# Tuning a minibinder against a possible helicase

A tryptophan in the target's N-terminal tail is the most distinctive residue of this site, which also includes a helical surface of alanines and leucines edged by charged side chains. The target is a possible helicase from Nocardiaceae, perhaps just one domain of it, and the binder is an 89-residue helical protein. Every structure and outcome here comes from prediction, with no binding measured.

Target: MWSDDDAPLPAITRTDSKRRRMLAEIAAYREQHGNALVPANYVNADGEQVGQWLYRAVKKWRADALPEDERRPLAALGVSPGPRPRGPRTAA

Starting binder: HSHKELEKEAIKLLKKFIKAAKKVGKKNAKKFRKKAVRELKKIAKKMSKKRFEKILEKVFDRAFLEFFKAPGDNAQLYLLIYRAVRRLA

Folding the sequences together gives this model.
Amino acid sequence: MWSDDDAPLPAITRTDSKRRRMLAEIAAYREQHGNALVPANYVNADGEQVGQWLYRAVKKWRADALPEDERRPLAALGVSPGPRPRGPRTAA
Amino acid sequence: HSHKELEKEAIKLLKKFIKAAKKVGKKNAKKFRKKAVRELKKIAKKMSKKRFEKILEKVFDRAFLEFFKAPGDNAQLYLLIYRAVRRLA
Repeated sequence: MWSDDDAPLPAITRTDSKRRRMLAEIAAYREQHGNALVPANYVNADGEQVGQWLYRAVKKWRADALPEDERRPLAALGVSPGPRPRGPRTAA
Repeated sequence: HSHKELEKEAIKLLKKFIKAAKKVGKKNAKKFRKKAVRELKKIAKKMSKKRFEKILEKVFDRAFLEFFKAPGDNAQLYLLIYRAVRRLA
């Protein structure tokens, strides 16, 4: 996995930690419901707006504004950008 | 006494469970998660909650890049372990 046991702890940004938390809540939703179709108004027990976070991430994905390292975890949980237009994949 | 040695032990244990999680099937995922939480709780008690949280976030941040290189249900297990272990901090 990695081999550097003596490396100092990296700085952890609030954005990185929040992303991990939100993905973890989507994983929990998936375990409970069998899919990652989290409603936009879904709020977890701690009051976090998981649905709104996911909605914004998918909106960025549809607009090609979501980096691959952010798309990949969502895809692994079964999230897709929804119905995509049959846009110009050959024009890109 | 030795904060550095406790930190190394915690990182090794977290890495061990993350590596093993890649091989766990869906049927055993809940059992594996419960085992991981139980064992990680023992080490979390040996250090401050703040220190354990930093180690936890470092390990899962680095694991994030490796575990999502290919699609698979192990992403779900990683995130569920993360969620459960974070509540120990």

Mutations are always in the binder. Each variant is compared with the parent, the best design up to that point.

## Helix 3 and the target's tail

Problem. Take V to N at position 59 and F to M at position 60, both in helix 3. V59 has no steady target contact, and F60 grazes target R20. What does this do to predicted affinity?

Solution. It reduces it sharply. N59 meets target W2, M60 makes no lasting contact, and binder R62 and L65 reach the tail. These added contacts do not explain the loss.

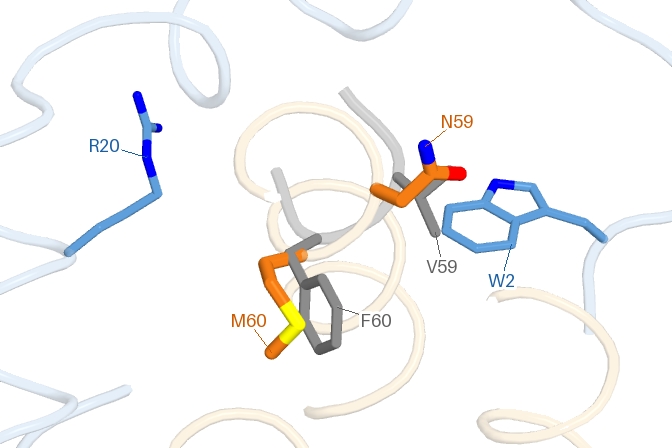
Positions 59 (V to N) and 60 (F to M) with target W2 and R20; old side chains are gray, new ones orange and target residues blue. Each close-up shows one of several predicted models, with close polar atoms joined by dashes; some don't hold up in repeat predictions, and the text doesn't count them.

## The surface around target A27

Problem. Helix 1's K19 has no steady contact, while helix 4's L80 lies against target A27, A28 and E31. True or false: K to I at position 19 with L to F at position 80 weakens predicted binding?

Solution. True, and greatly. The binder cannot be placed reliably. A rigid ring may fit this alanine surface poorly, though I19 could also contribute.

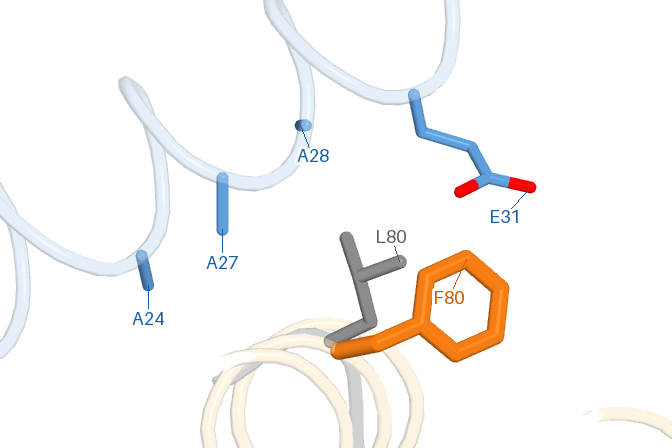
L to F at position 80, with target A24, A27, A28 and E31.

Problem. Helix 2's R33 forms a salt bridge with target E31, and loop residue D73 brushes target R30. Does R to G at position 33 with D to G at position 73 do anything to modelled binding?

Solution. Yes, it weakens it severely, leaving no dependable complex. Glycine cannot form the bridge and may also loosen the fold.

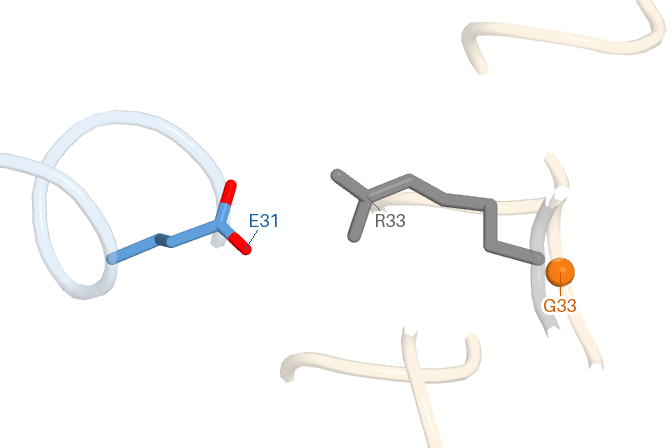
R to G at position 33 near target E31, with the variant overlaid on the parent's pose.

Problem. In helix 4, Q76 touches target A27 and R30, hydrogen bonding to the former's backbone and to the latter. R86 rests against the like-charged target R21. How do Q to Y at position 76 and R to D at position 86 affect computed affinity?

Solution. Computed affinity decreases steeply, and the binder's placement becomes uncertain. Aspartate should suit a nearby arginine, so suspicion falls on the bulky tyrosine.

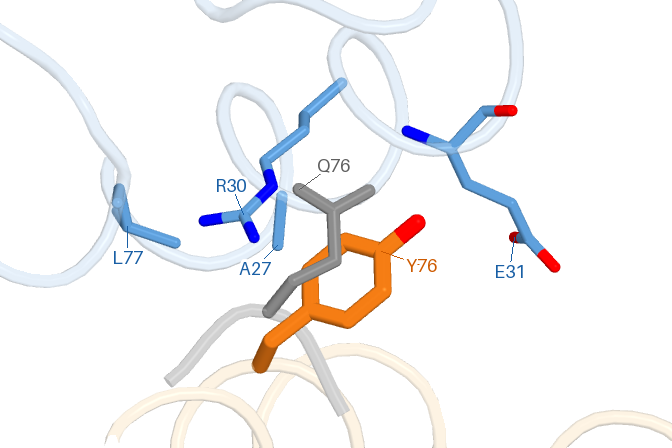
Q to Y at position 76, with target A27, R30, E31 and L77.

Problem. A variant carries I to V at position 18, a helix 1 site without steady contact, and Q to R at position 76, replacing that hydrogen-bonding glutamine. Would you keep it or drop it?

Solution. Drop it; predicted binding suffers. V18 skims target M1 and W2. R76 touches target R30 and L77 but lacks the hydrogen bonds, and its charge probably repels R30.

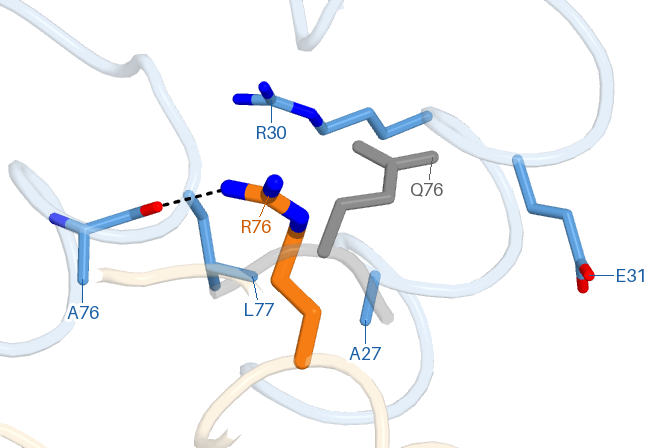
Q to R at position 76, with target A27, R30, E31, A76 and L77.

## From the tail to target R20

Problem. Helix 1's K15 leans on target W2, and helix 3's D61 forms a salt bridge with target R20. Say we engineer K to R at position 15 and D to A at position 61. Gain, loss or no real change?

Solution. A predicted gain, and this variant becomes the parent. R15 keeps W2 and hydrogen bonds to the backbone of target D5 and A7, while A61 meets target I12. Arginine's extra donors may steady the tail, but either mutation could be responsible.

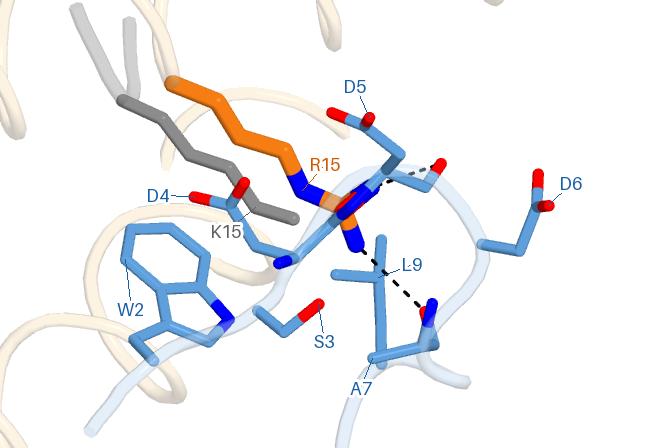
K to R at position 15, with target W2 through A7 and L9.

Problem. Helix 3's F64 sits against target R20, L23 and P73. Helix 4's R83 covers target A24, E25 and A28, with a salt bridge to E25. What do F to Q at position 64 and R to Y at position 83 do to predicted affinity?

Solution. They leave it about the same, so the parent stays. Q64 hydrogen bonds to R20, which binder F60 now also touches. Y83 covers the same surface without the bridge. Gains and losses may cancel.

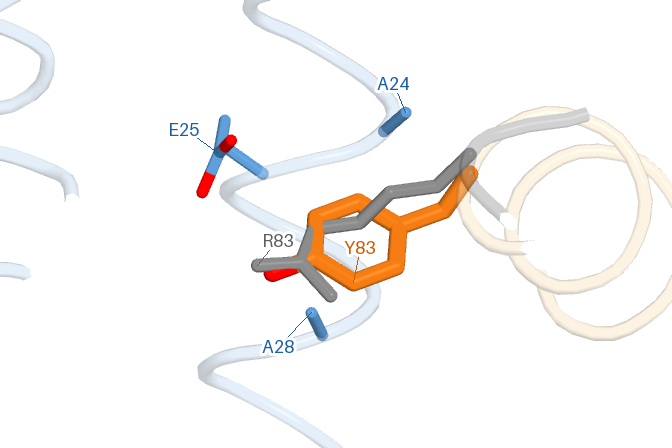
R to Y at position 83, with target A24, E25 and A28.

Problem. K19 still lacks a steady contact, and V59 now touches target L9. True or false: K to R at position 19 with V to F at position 59 makes a weaker predicted binder?

Solution. False, it is predicted to be stronger and becomes the parent, retaining R15 and A61. F59 lies against target W2, while R19 makes no lasting contact. The pose shifts, bringing binder A75 onto target A76 and taking binder K58 off L9. Aromatic packing is a plausible cause, though it is not isolated.

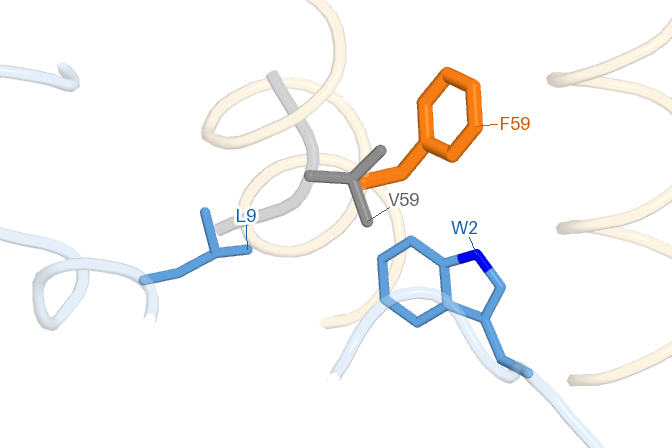
V to F at position 59, with target W2 and L9.

## The nonpolar patch and the loop beside it

Problem. Helix 3's F68 contacts target R72, P73 and A76, with a backbone hydrogen bond to R72. R83 still bridges to target E25. Does F to M at position 68 with R to A at position 83 affect modelled binding at all?

Solution. Yes, it weakens it greatly, and no trustworthy arrangement emerges. The earlier Y83 variant managed without the bridge, so lost bulk at either position seems likelier than lost charge.

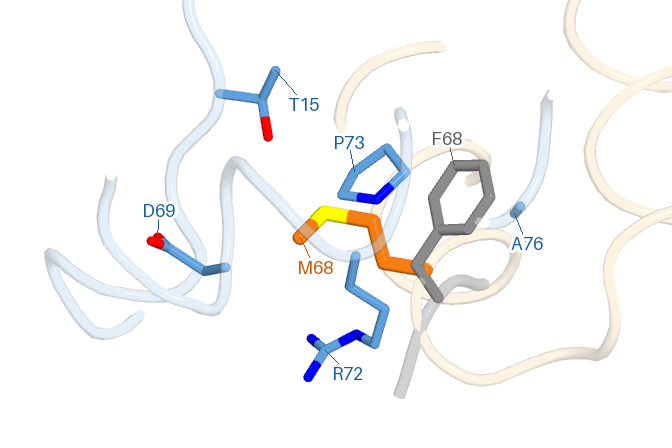
F to M at position 68, with target T15, R72, P73 and A76.

Problem. I18 has no steady contact, whereas helix 4's L79 nestles among target L23, A24, A27 and L77. How do I to L at position 18 and L to Y at position 79 affect computed affinity?

Solution. Computed affinity decreases sharply, with the docking unresolved. Tyrosine is probably too large and polar for this nonpolar hollow.

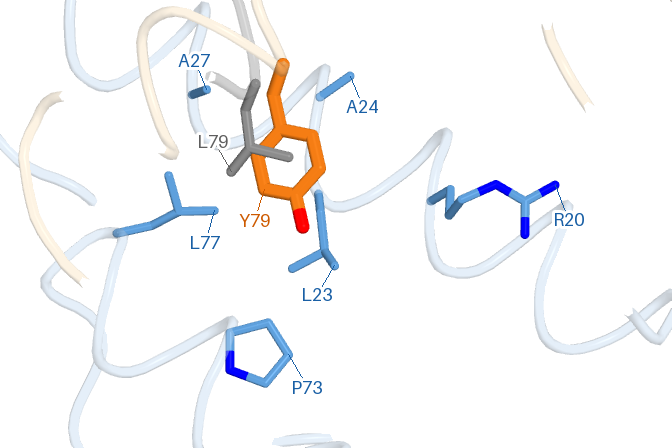
L to Y at position 79, with target L23, A24, A27 and L77.

Problem. Consider P to S at position 71, a loop site without steady contact, and Q to L at position 76, which hydrogen bonds to target A27 and R30. Keep or drop?

Solution. Drop it; expected binding suffers. S71 stays clear of the target and L76 retains only contact with A27. Binder F68 loses its hydrogen bond, and binder A75 leaves target A76. Leucine's inability to replace the amide's bonds may be the cause.

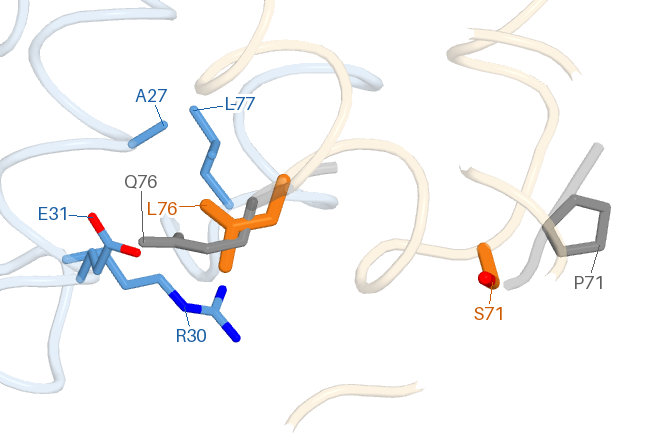
Q to L at position 76 and P to S at position 71, with target A27, R30, E31 and L77.

Problem. Neither helix 1's K22 nor the loop's G72 steadily touches the target. Say we introduce K to E at position 22 and G to P at position 72. Gain, loss or no real change?

Solution. A large predicted loss. Neither new residue makes lasting contact, yet the pose shifts, and binder A75 and Q76 lose their packing against target A76 and R30, respectively. Proline may distort the loop leading into helix 4.

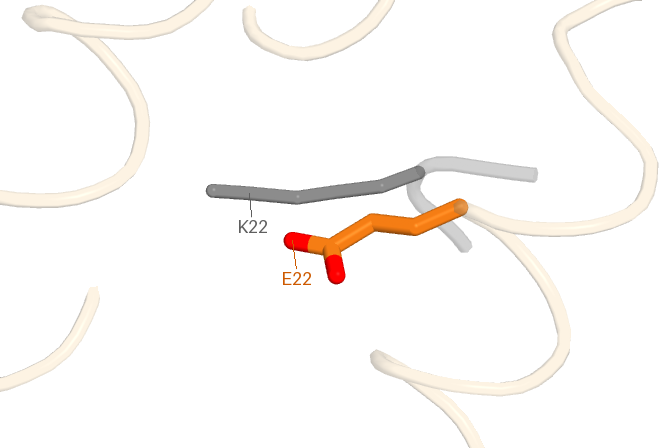
K to E at position 22, with the parent overlaid on the new pose and no target residue near enough to draw.

Problem. Now pair G to P at position 72, in that loop, with L to Y at position 79, in the hollow by target L23 and L77. What happens to predicted affinity?

Solution. It falls steeply, and the binder has no reliable placement. Both mutations have appeared in poor variants, so their shares cannot be separated.

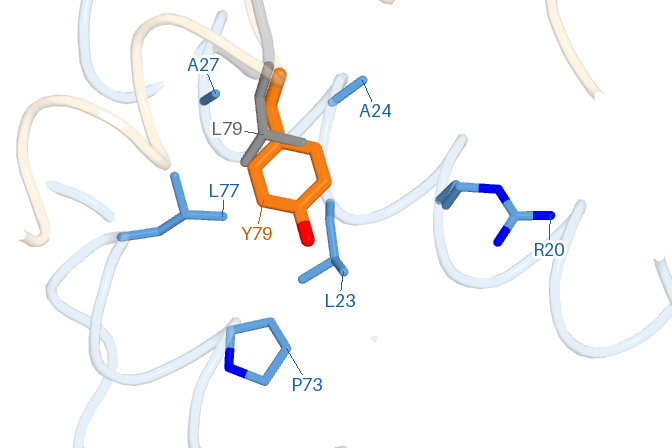
L to Y at position 79, with target L23, A24, A27 and L77.

Problem. F59 rests on target W2, and Q76 bonds to target A27 and R30. True or false: F to A at position 59 with Q to V at position 76 weakens modelled binding?

Solution. True, it is modelled as weaker. A59 only grazes W2, and V76 skims target R30, A76 and L77. In a shifted pose, binder A63 and E66 reach W2, apparently without making up for the lost ring and hydrogen bonds.

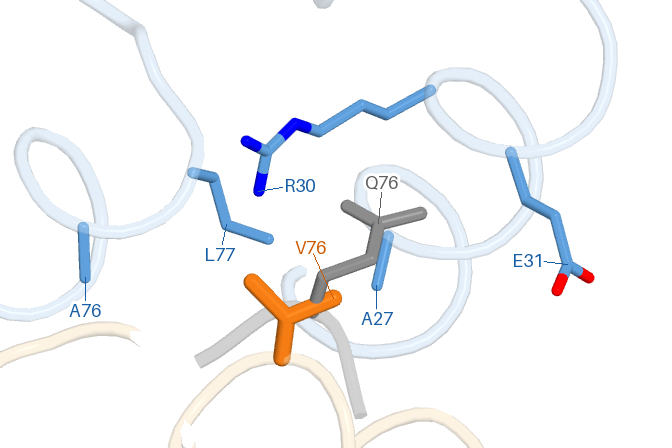
Q to V at position 76, with target A27, R30, E31, A76 and L77.

## Charged edges and the surface between them

Problem. Helix 3's E57 forms a salt bridge with target R20, and helix 4's Y82 lies against R20 and target A24. Does E to D at position 57 with Y to F at position 82 do anything to predicted binding?

Solution. Yes, it weakens it greatly. D57 keeps the bridge and adds target I12 and S17, while F82 keeps tyrosine's contacts. The pose shifts and binder A75 leaves target A76, but the contacts hardly explain so large a loss.

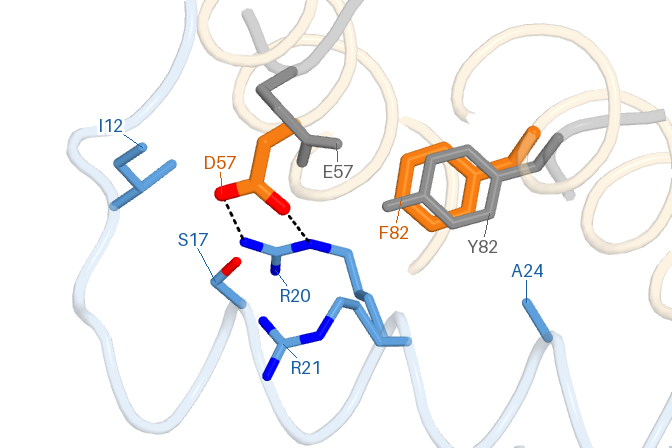
E to D at position 57 and Y to F at position 82, with target I12, S17, R20, R21 and A24.

Problem. E57 pairs with target R20, and R86 lies beside target R21. How do E to S at position 57 and R to A at position 86 affect computed affinity?

Solution. Computed affinity decreases heavily, and no convincing complex forms. Relieving like-charge repulsion may not repay the lost bridge and R86's packing.

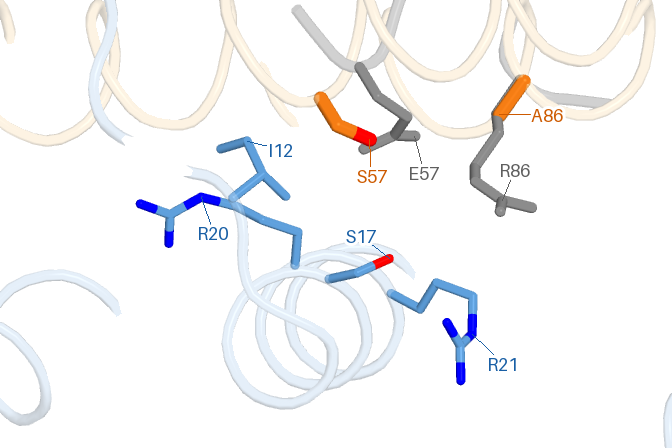
E to S at position 57 and R to A at position 86, with target I12, S17, R20 and R21.

Problem. Helix 3's R62 forms a salt bridge with target D4 and touches target L9; F68 covers target R72, P73 and A76. Would you keep or drop R to Q at position 62 with F to L at position 68?

Solution. Drop it; predicted binding suffers badly. Q62 moves to target W2, and L68 loses A76 and the backbone bond to R72. The shifted pose adds a bridge from binder R87 to target E25, which seemingly cannot offset these losses.

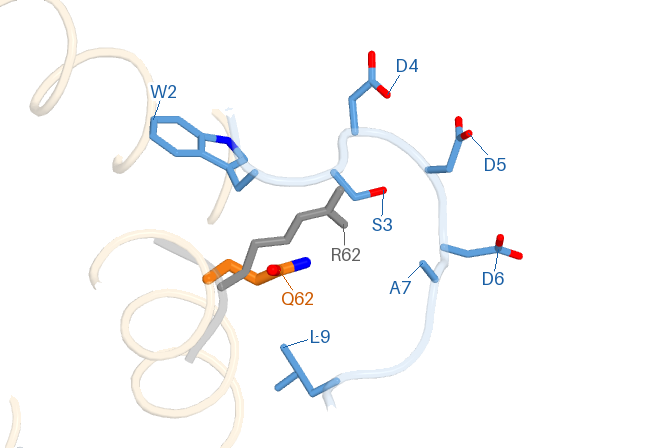
R to Q at position 62, with target W2 through A7 and L9.

Problem. F64 touches target R20, L23 and P73, and Q76 bonds to target A27 and R30. Say we make F to W at position 64 and Q to E at position 76. Gain, loss or no real change?

Solution. A predicted loss. W64 keeps the same neighbors and E76 forms a salt bridge with R30, but the pose shifts and the A27 bond disappears. Unlike glutamine, charged glutamate cannot donate to a backbone carbonyl, which may matter more than the bridge.

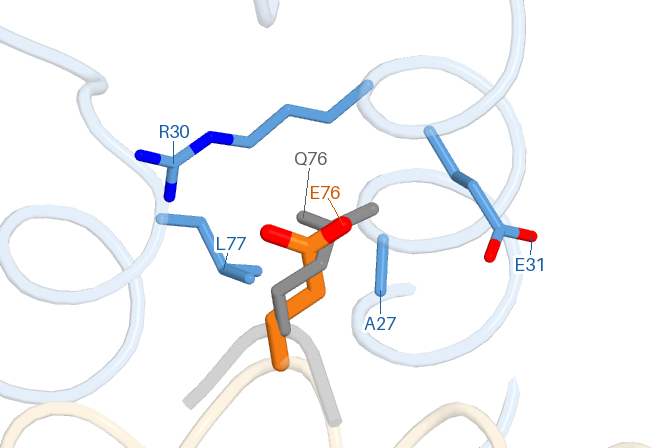
Q to E at position 76, with target A27, R30, E31 and L77.

Problem. L79 fills the hollow by target L23 and L77, and L80 covers target A27, A28 and E31. What do L to I at position 79 and L to M at position 80 do to predicted affinity?

Solution. They reduce it drastically, leaving the binding mode uncertain. Both replacements are nonpolar and of similar size, suggesting that shape matters at one or both positions.

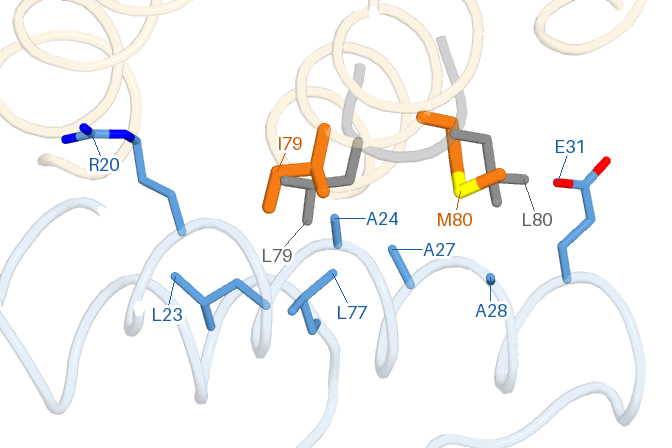
L to I at position 79 and L to M at position 80, with target L23, A24, A27, A28, E31 and L77.

## What the predictions favor

The best design carries R15, R19, F59 and A61. It is predicted to bind far better than the start, with a confidently modelled interface.

Final binder: HSHKELEKEAIKLLRKFIRAAKKVGKKNAKKFRKKAVRELKKIAKKMSKKRFEKILEKFFARAFLEFFKAPGDNAQLYLLIYRAVRRLA

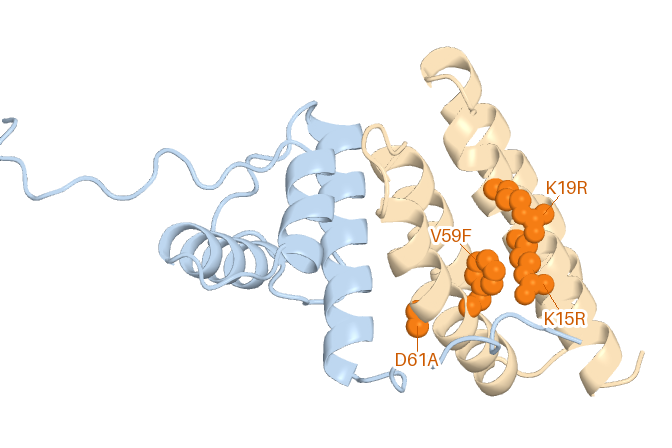
The final complex, with the target pale blue, the binder pale orange and the changed side chains as orange spheres.

Because mutations come in pairs, preferences at single positions are inferences. At the target's tail, the predictions favor an aromatic binder residue at 59 against W2 and arginine at 62 beside D4. R15 and A61 arrive with an improvement, although neither is a steady contact in the final complex.

On the target's helices, they favor leucines at binder positions 79 and 80 over the surface around A27, and phenylalanine at 68 against P73. Glutamine at 76 appears to suit the A27 backbone and R30, as every variant replacing it fares worse. Binder E57, Y82 and R33 meet target R20 and E31 at the edges. Positions 64 and 83 seem more tolerant, accepting glutamine and tyrosine together.

The predictions discourage aromatic rings at 79 or 80, proline at 72, and giving up the hydrogen bonds at 76 for charge or nonpolar contact.